Minibinder substitutions against a DUF6036 domain

The target is a DUF6036 domain-containing protein from Myxococcota. The site considered here lies mostly on helices and sets a mixed chemical problem. Alanine, leucine, proline and phenylalanine offer nonpolar surface, while lysine, arginine, aspartate, glutamate and glutamine sit among them. A binder has to cover the first group without leaving the second poorly matched. The structures were modelled, and whether a substitution raised, lowered or preserved binding was likewise judged by computation, not by experiment.

Target sequence: MPSDPLTVSLELGAALEKAGFDYAIGGALALGFWAVPRATLDVDVGVDADALRLPDLLATLRQAGCIVDFERALEAAQRGDFGVRKDGVRVDVFLPELEVARAALDRRVSVEVSGRRLWIVSPEDLALLKLLFGRTKDFADLERLFSARAQSLDIEYLERSVGELFLSGDLRRAKFEELSRELEKRRKREV

Starting binder, 65 residues: DDEAEKEFKEAKEAFKDLLEAKKEIKRSFPDSKESKPILKELKEALLEMLEILFFFYEEINSESN

In silico complex, binder last:
């Protein structure tokens, strides 16, 4: 049976830090820290590695027990992401090709899990990443996140970032504007 | 030891340069008939360079343990 994705995240985080990489866990695991958890079978991790450090990253992942296919990693590096497996868990590794991904690493937040540190994507940057992916489940996750963080989300940061990421008329921008209107109504009711 | 460390650093720089060149060709000439053979050769060269780099990584791990 595969290991628990949270355990895999903790072990990868330790290995990445030891090797001198900044990282942040995203996706459903990060959502679980900011909102109502939902089950996930995968780990999503952003890693601050450029082309010079890519071989170091691949070596670090292999030494941490990941199954790394070099051919697939090289092809995916052009897109900014590749997959590996650790202890039966799929791990999607994201490299910071987009400004939003670099900002998410710069703005990462630490949490404690059983006395161990884990770096995760901030609620705001998690929202931006989910908007960017824009799948039906990502929009559902956005609704959970906006509901759970209605009083704490930095809406001004989100508004600026959405304006930079999406052209007028993009459905993802429209979804953000819908969520923002609902958040504003909620903030007024709770005053 | 200094010479090996210099060779390792130079190999990483060469890998970076070649990877960036591959990305540039893909961006400029995506999926064209003319670019496909070049991209294949670059991929094969990059894989060979990773083998060389991993020889250095194994040497470093051996000495650390």

In the starting model, two binder helices met the target. On helix 1, Lys12 formed a salt bridge with the target's Asp56, and Phe15 covered target Leu54, Pro55 and Leu74. On helix 2, Leu47, Leu50, Leu53 and Phe54 supplied nonpolar contacts, Lys43 paired with target Glu71 and Glu75, and Tyr57 lay against target Pro55, Asp56 and Ala59.

1. For the binder carrying asparagine in place of Lys12, tyrosine in place of Glu20 and glutamate in place of Lys26, all on helix 1, association with the target was predicted to be disfavored relative to the starting design, which was kept. Lys12 had paired with target Asp56; the other two made only marginal contacts. The mutant's modelled pose was unreliable. Asparagine carries no charge, so loss of the salt bridge may have contributed.

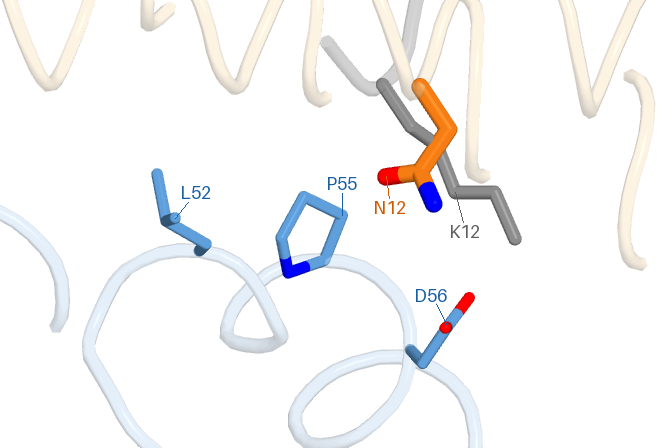
Asparagine in place of Lys12, with the old side chain gray, the new one orange and target Leu52, Pro55 and Asp56 blue. Throughout, dashed lines are the polar contacts of just the one model drawn; only those that persist from model to model count as bonds in the text.

2. Threonine in place of Lys22 (helix 1) and asparagine in place of Tyr57 (helix 2), within the binding region of the binder, were predicted to disfavor binding to the target, and neither was kept. Lys22 had hydrogen-bonded to target Gln78. Tyr57 had touched target Pro55, Asp56 and Ala59 and hydrogen-bonded to Asp56 and the backbone of Pro55 and Asp56. The new contacts could not be placed with confidence; asparagine's lack of an aromatic ring was a plausible cost.

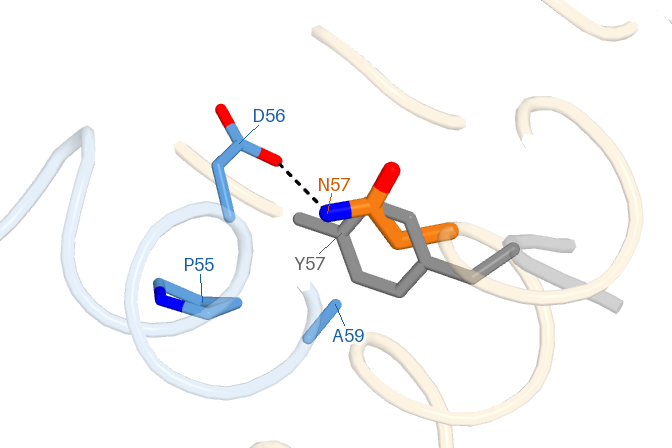
Asparagine in place of Tyr57, shown with target Pro55, Asp56 and Ala59.

3. Introducing glutamate in place of Lys16 (helix 1) and histidine in place of Asn61 (helix 2) was predicted to lower binding to the target, so the best design so far stood. Lys16 had lain along target Ala51 and Leu52, and Asn61 had only grazed target Gln63. No trustworthy pose emerged for the mutant. Glutamate is shorter than lysine and reverses its charge, which may have suited this spot less well.

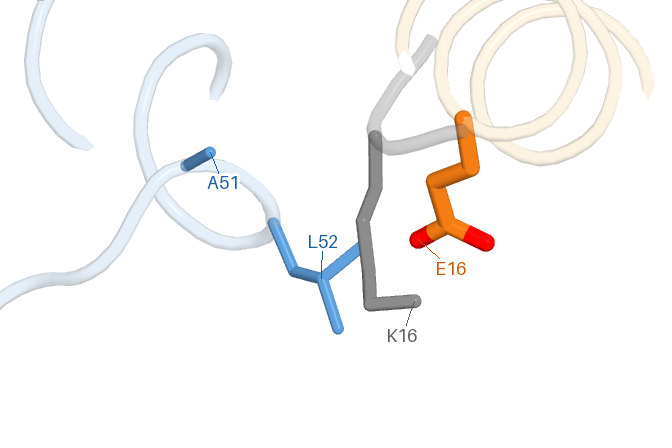
Glutamate in place of Lys16, shown with target Ala51 and Leu52.

4. For the binder carrying arginine in place of Lys12 (helix 1) and methionine in place of Leu53 (helix 2), the association was predicted to be disfavored relative to the best design so far, which was retained. Lys12 had paired with target Asp56, and Leu53 had sat against target Pro55. Arginine keeps the positive charge and methionine stays nonpolar, so the known contacts did not explain the loss, and the new ones were uncertain.

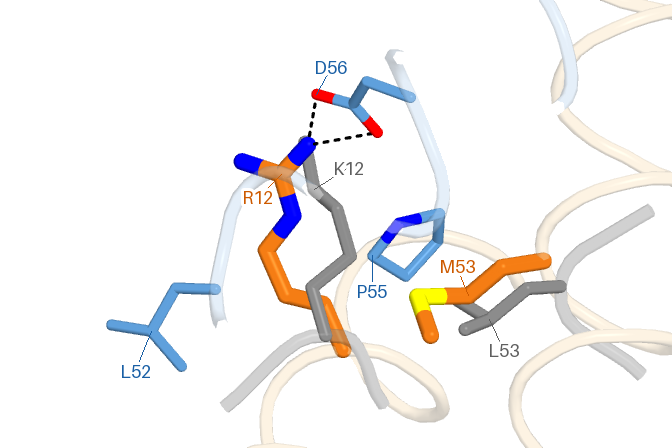
Arginine in place of Lys12 and methionine in place of Leu53, shown with target Leu52, Pro55 and Asp56.

5. Alanine in place of Leu19 (helix 1) and lysine in place of Tyr57 (helix 2), both in the binding region, were predicted to disfavor binding to the target and were dropped. Leu19 had covered target Ala51, while Tyr57 had made its ring contacts and hydrogen bonds around target Pro55 and Asp56. The model did not settle on a dependable arrangement. Both substitutions removed nonpolar or aromatic bulk, a likely weakness.

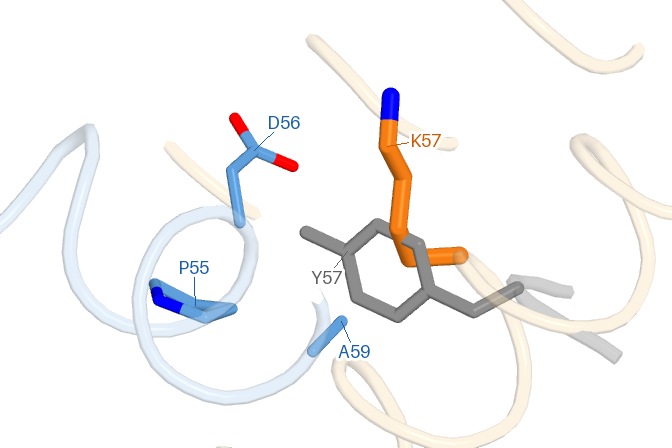
Lysine in place of Tyr57, shown with target Pro55, Asp56 and Ala59.

6. Introducing alanine in place of Glu13 (helix 1), with methionine in place of Leu46 and phenylalanine in place of Leu53 (both helix 2), was predicted to lower binding to the target; none was carried forward. Glu13 had contacted target Leu52, Leu46 had lightly met target Leu74, and Leu53 had rested on target Pro55. The mutant's contacts were unclear. Alanine's short side chain probably gave up the contact with Leu52.

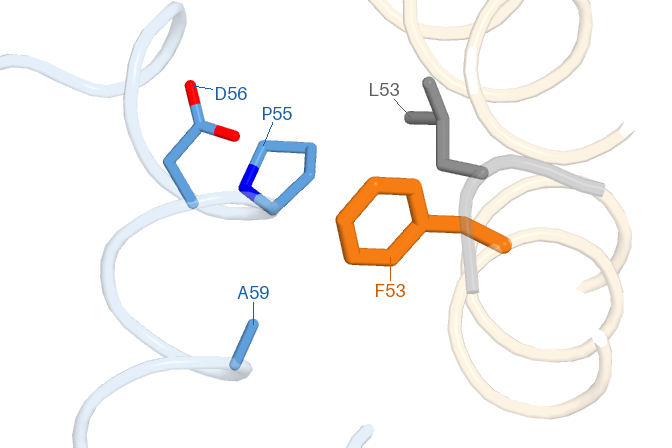
Phenylalanine in place of Leu53, shown with target Pro55, Asp56 and Ala59.

7. For the binder carrying tyrosine in place of Phe15 (helix 1) and leucine in place of Glu58 (helix 2), the association was predicted to be strongly favored over the best design so far, and both substitutions were carried forward. Tyr15 hydrogen-bonded to the backbone of target Ala51 and touched Leu52 and Pro55, whereas Phe15 had met Leu54, Pro55 and Leu74. Glu58 had held no steady contact; Leu58 covered target Ala59 and Arg62. The salt bridge from Lys12 was lost. Extra nonpolar contact from Leu58 may have helped, but the two effects were not separated.

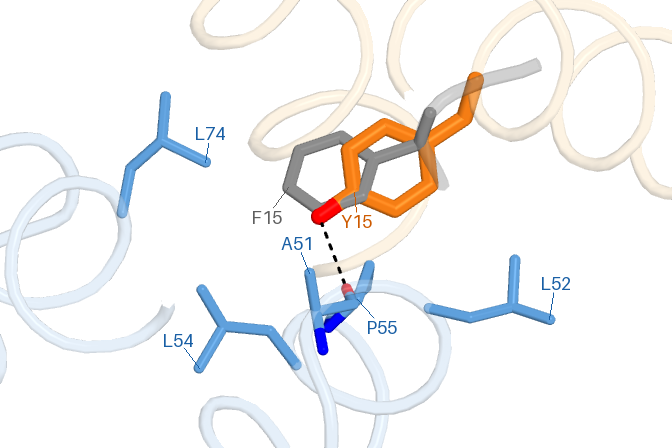
Tyrosine in place of Phe15, shown with target Ala51, Leu52, Leu54, Pro55 and Leu74.

8. Isoleucine in place of Glu51 and isoleucine in place of Asn61, both on helix 2 in the binding region, were predicted to disfavor binding to the target by a wide margin, and the best design so far was unchanged. Glu51 had touched target Phe70, and Asn61 had touched target Gln63. The mutant's pose was not dependable, and the earlier contacts gave no clear reason for so large a drop.

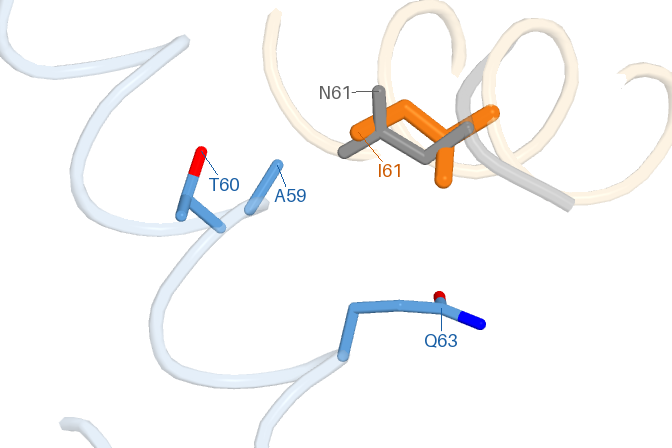
Isoleucine in place of Asn61, laid onto the earlier design's pose, with target Ala59, Thr60 and Gln63.

9. Introducing glutamine in place of Leu53 and tyrosine in place of Asn61, both on helix 2, was predicted to lower binding to the target greatly, and both were discarded. Leu53 had lain against target Pro55 and Asn61 against target Gln63. Where the new side chains would go remained uncertain. Polar glutamine was probably a poorer partner than leucine for the proline.

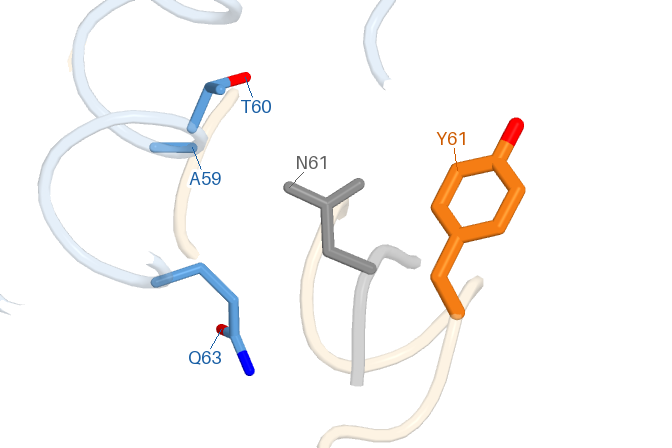
Tyrosine in place of Asn61, laid onto the earlier design's pose, with target Ala59, Thr60 and Gln63.

10. For the binder carrying tyrosine in place of Lys22 (helix 1) and alanine in place of Tyr57 (helix 2), the association was predicted to be disfavored relative to the best design so far, which remained in place. Here the pose could be read. Tyr22 only brushed target Gln78, as Lys22 had. Tyr57 had rested on target Pro55 and Asp56, but Ala57 made just slight contact there and with Ala59, probably because it is so much smaller.

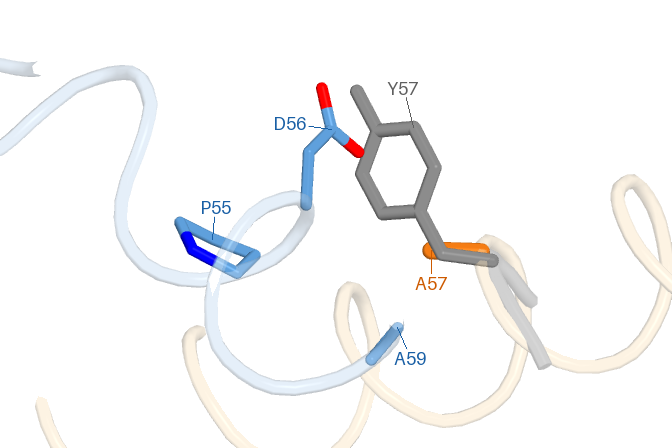
Alanine in place of Tyr57, shown with target Pro55, Asp56 and Ala59.

11. Phenylalanine in place of Tyr15 (helix 1), with tyrosine in place of Leu46 and serine in place of Phe54 (both helix 2), was predicted to disfavor binding to the target strongly, and the set was dropped. Tyr15 had hydrogen-bonded to the backbone of target Ala51, Leu46 had met Leu74, and Phe54 had covered Leu58, Ala59, Arg62 and Phe70. The new pose was unreliable. Serine is small and polar, so it likely left much of that surface uncovered.

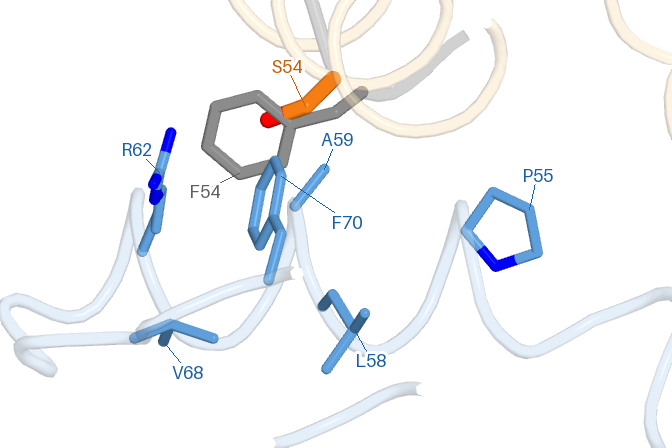
Serine in place of Phe54, shown with target Pro55, Leu58, Ala59, Arg62, Val68 and Phe70.

12. Introducing arginine in place of Leu19 (helix 1) and glutamate in place of Leu53 (helix 2) was predicted to lower binding to the target by a large margin, leaving the best design so far as it was. Leu19 had covered target Ala51 and Leu52, and Leu53 had covered target Pro55. The model offered no firm replacement contacts. Placing charges against these nonpolar residues was probably unfavorable.

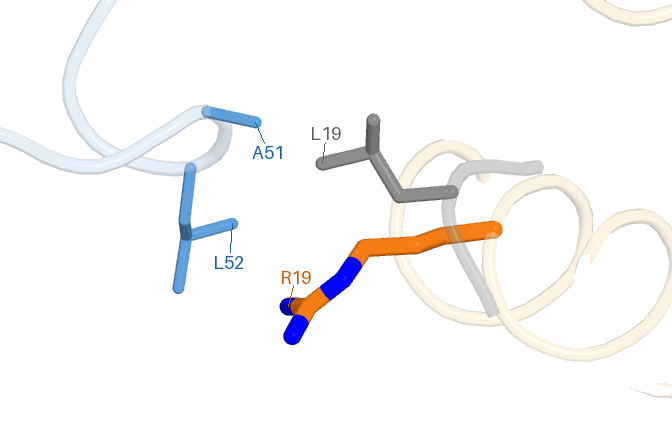
Arginine in place of Leu19, laid onto the earlier design's pose, with target Ala51 and Leu52.

13. For the binder carrying histidine in place of Lys22 (helix 1) and phenylalanine in place of Leu53 (helix 2), the association was predicted to be strongly disfavored relative to the best design so far, and neither substitution was kept. Lys22 had just reached target Gln78, and Leu53 had sat against target Pro55. The mutant's contacts were unresolved. Phenylalanine is also nonpolar but larger, so size may have been the difficulty.

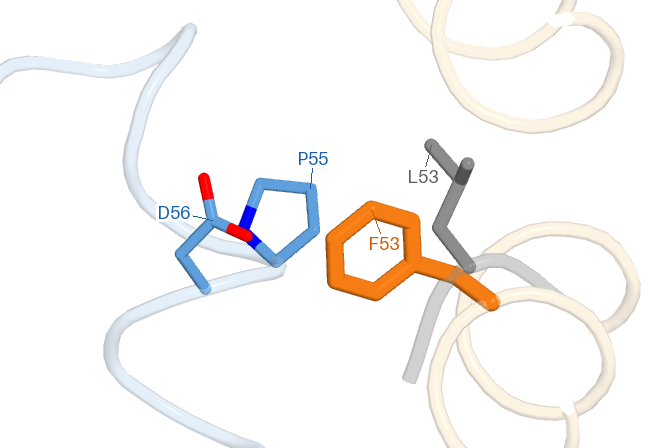
Phenylalanine in place of Leu53, shown with target Pro55 and Asp56.

14. Phenylalanine in place of Leu50 and methionine in place of Leu58, both on helix 2 in the binding region, were predicted to disfavor binding to the target, so both leucines stayed. Phe50 kept Leu50's contacts with target Leu54, Pro55, Leu58 and Phe70 and added Leu74. Met58 kept Ala59 and Arg62, added Gln63, and hydrogen-bonded to Gln63 through its own backbone. These contacts did not explain the poorer result.

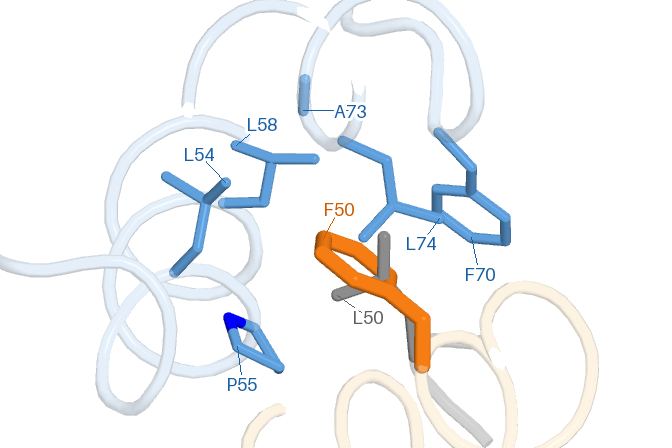
Phenylalanine in place of Leu50, shown with target Leu54, Pro55, Leu58, Phe70, Ala73 and Leu74.

15. Introducing methionine in place of Leu46 and tyrosine in place of Phe54 (both helix 2), with glutamate in place of Asn65 in the end loop, was predicted to lower binding to the target greatly; all three were abandoned. Leu46 had met target Leu74, Phe54 had covered Leu58, Ala59, Arg62 and Phe70, and Asn65 had hydrogen-bonded to Lys18. No dependable pose followed. Tyrosine's added hydroxyl may have fitted poorly in Phe54's largely nonpolar surroundings.

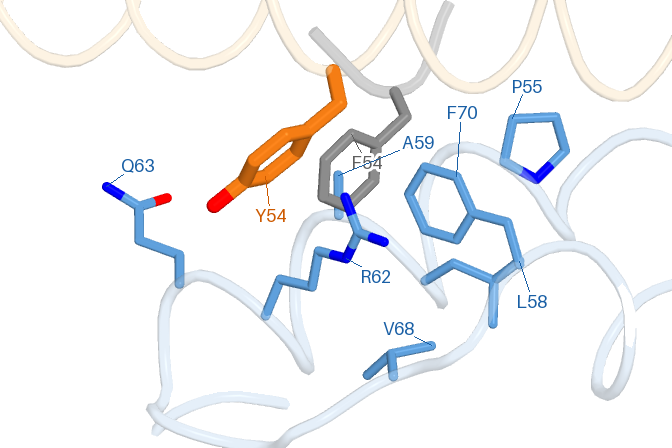
Tyrosine in place of Phe54, shown with target Pro55, Leu58, Ala59, Arg62, Gln63, Val68 and Phe70.

16. For the binder carrying isoleucine in place of Asn61 and glutamine in place of Ser62, both on helix 2, the association was predicted to be favored over the best design so far, and both substitutions were carried forward. Asn61 had touched only target Gln63; Ile61 also met Ala59 and Thr60. Ser62 had barely reached Gln63, while Gln62 hydrogen-bonded to it. Wider nonpolar contact and the new hydrogen bond may both have helped, though their shares are unknown.

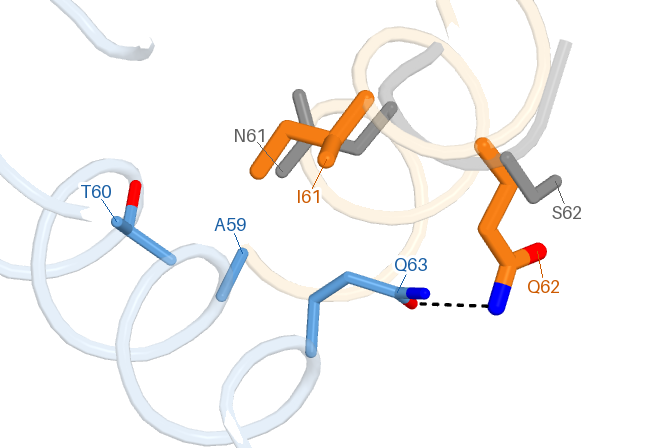
Isoleucine in place of Asn61 and glutamine in place of Ser62, shown with target Ala59, Thr60 and Gln63.

17. Phenylalanine in place of Lys43 and isoleucine in place of Glu51 (both helix 2), with glutamine in place of Asn65 in the end loop, were predicted to favor binding to the target, and all three were kept. Phe43 gave up Lys43's salt bridges with target Glu71 and Glu75 but still touched both and added Leu74. Ile51 kept the contact with Phe70, while Gln65 lost the hydrogen bond to Lys18. More nonpolar contact may have outweighed the lost pairing, but no single substitution can take the credit.

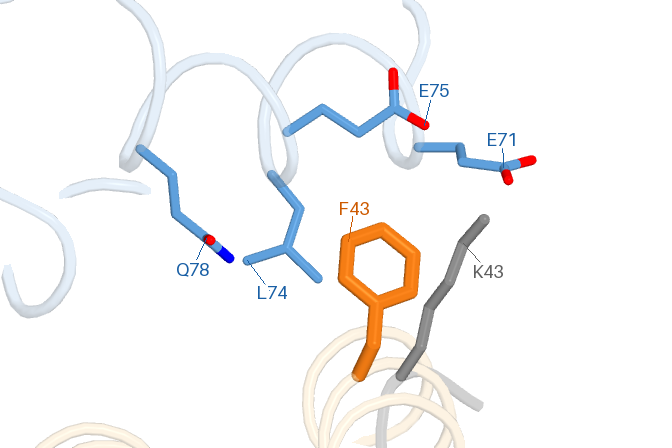
Phenylalanine in place of Lys43, shown with target Glu71, Leu74, Glu75 and Gln78.

This last mutant was the best overall, with binding predicted to be far stronger than for the starting design and a confidently modelled interface.

Final binder: DDEAEKEFKEAKEAYKDLLEAKKEIKRSFPDSKESKPILKELFEALLEMLIILFFFYLEIIQESQ

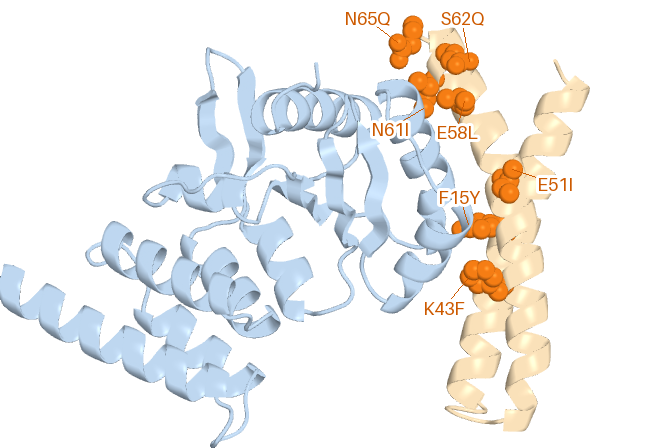
The whole final complex, with the target pale blue, the binder pale orange and the side chains that differ from the start as orange spheres.

What this target wants from a binder

The predictions favor a broad nonpolar face with a few polar contacts at its edges. On helix 2, Leu46, Leu47, Leu50, Leu53 and Phe54 carry the center, against target Leu54, Pro55, Leu58, Phe70 and Leu74. Leucine is the safest choice at 53: methionine, phenylalanine, glutamine and glutamate all appeared in losing mutants, though always with other substitutions. At 54, phenylalanine is favored over serine or tyrosine, with the same doubt.

Position 57 appears to need an aromatic ring beside target Pro55 and Asp56, since asparagine, lysine and alanine all fared worse in combination. On helix 1, Leu19 suits target Ala51 and Leu52 better than alanine or arginine seemed to, and Tyr15 adds a hydrogen bond to the backbone of Ala51.

Leu58, Ile61 and Phe43 extend the nonpolar cover, and Gln62 hydrogen-bonds to target Gln63. Context matters, however: isoleucine at 51 and at 61 failed together in one mutant, yet each later belonged to a successful one. The computed results advise against charged side chains at 19 and 53, against small ones at 54 and 57, and against assuming that more contacts, or a conserved charge, will be enough.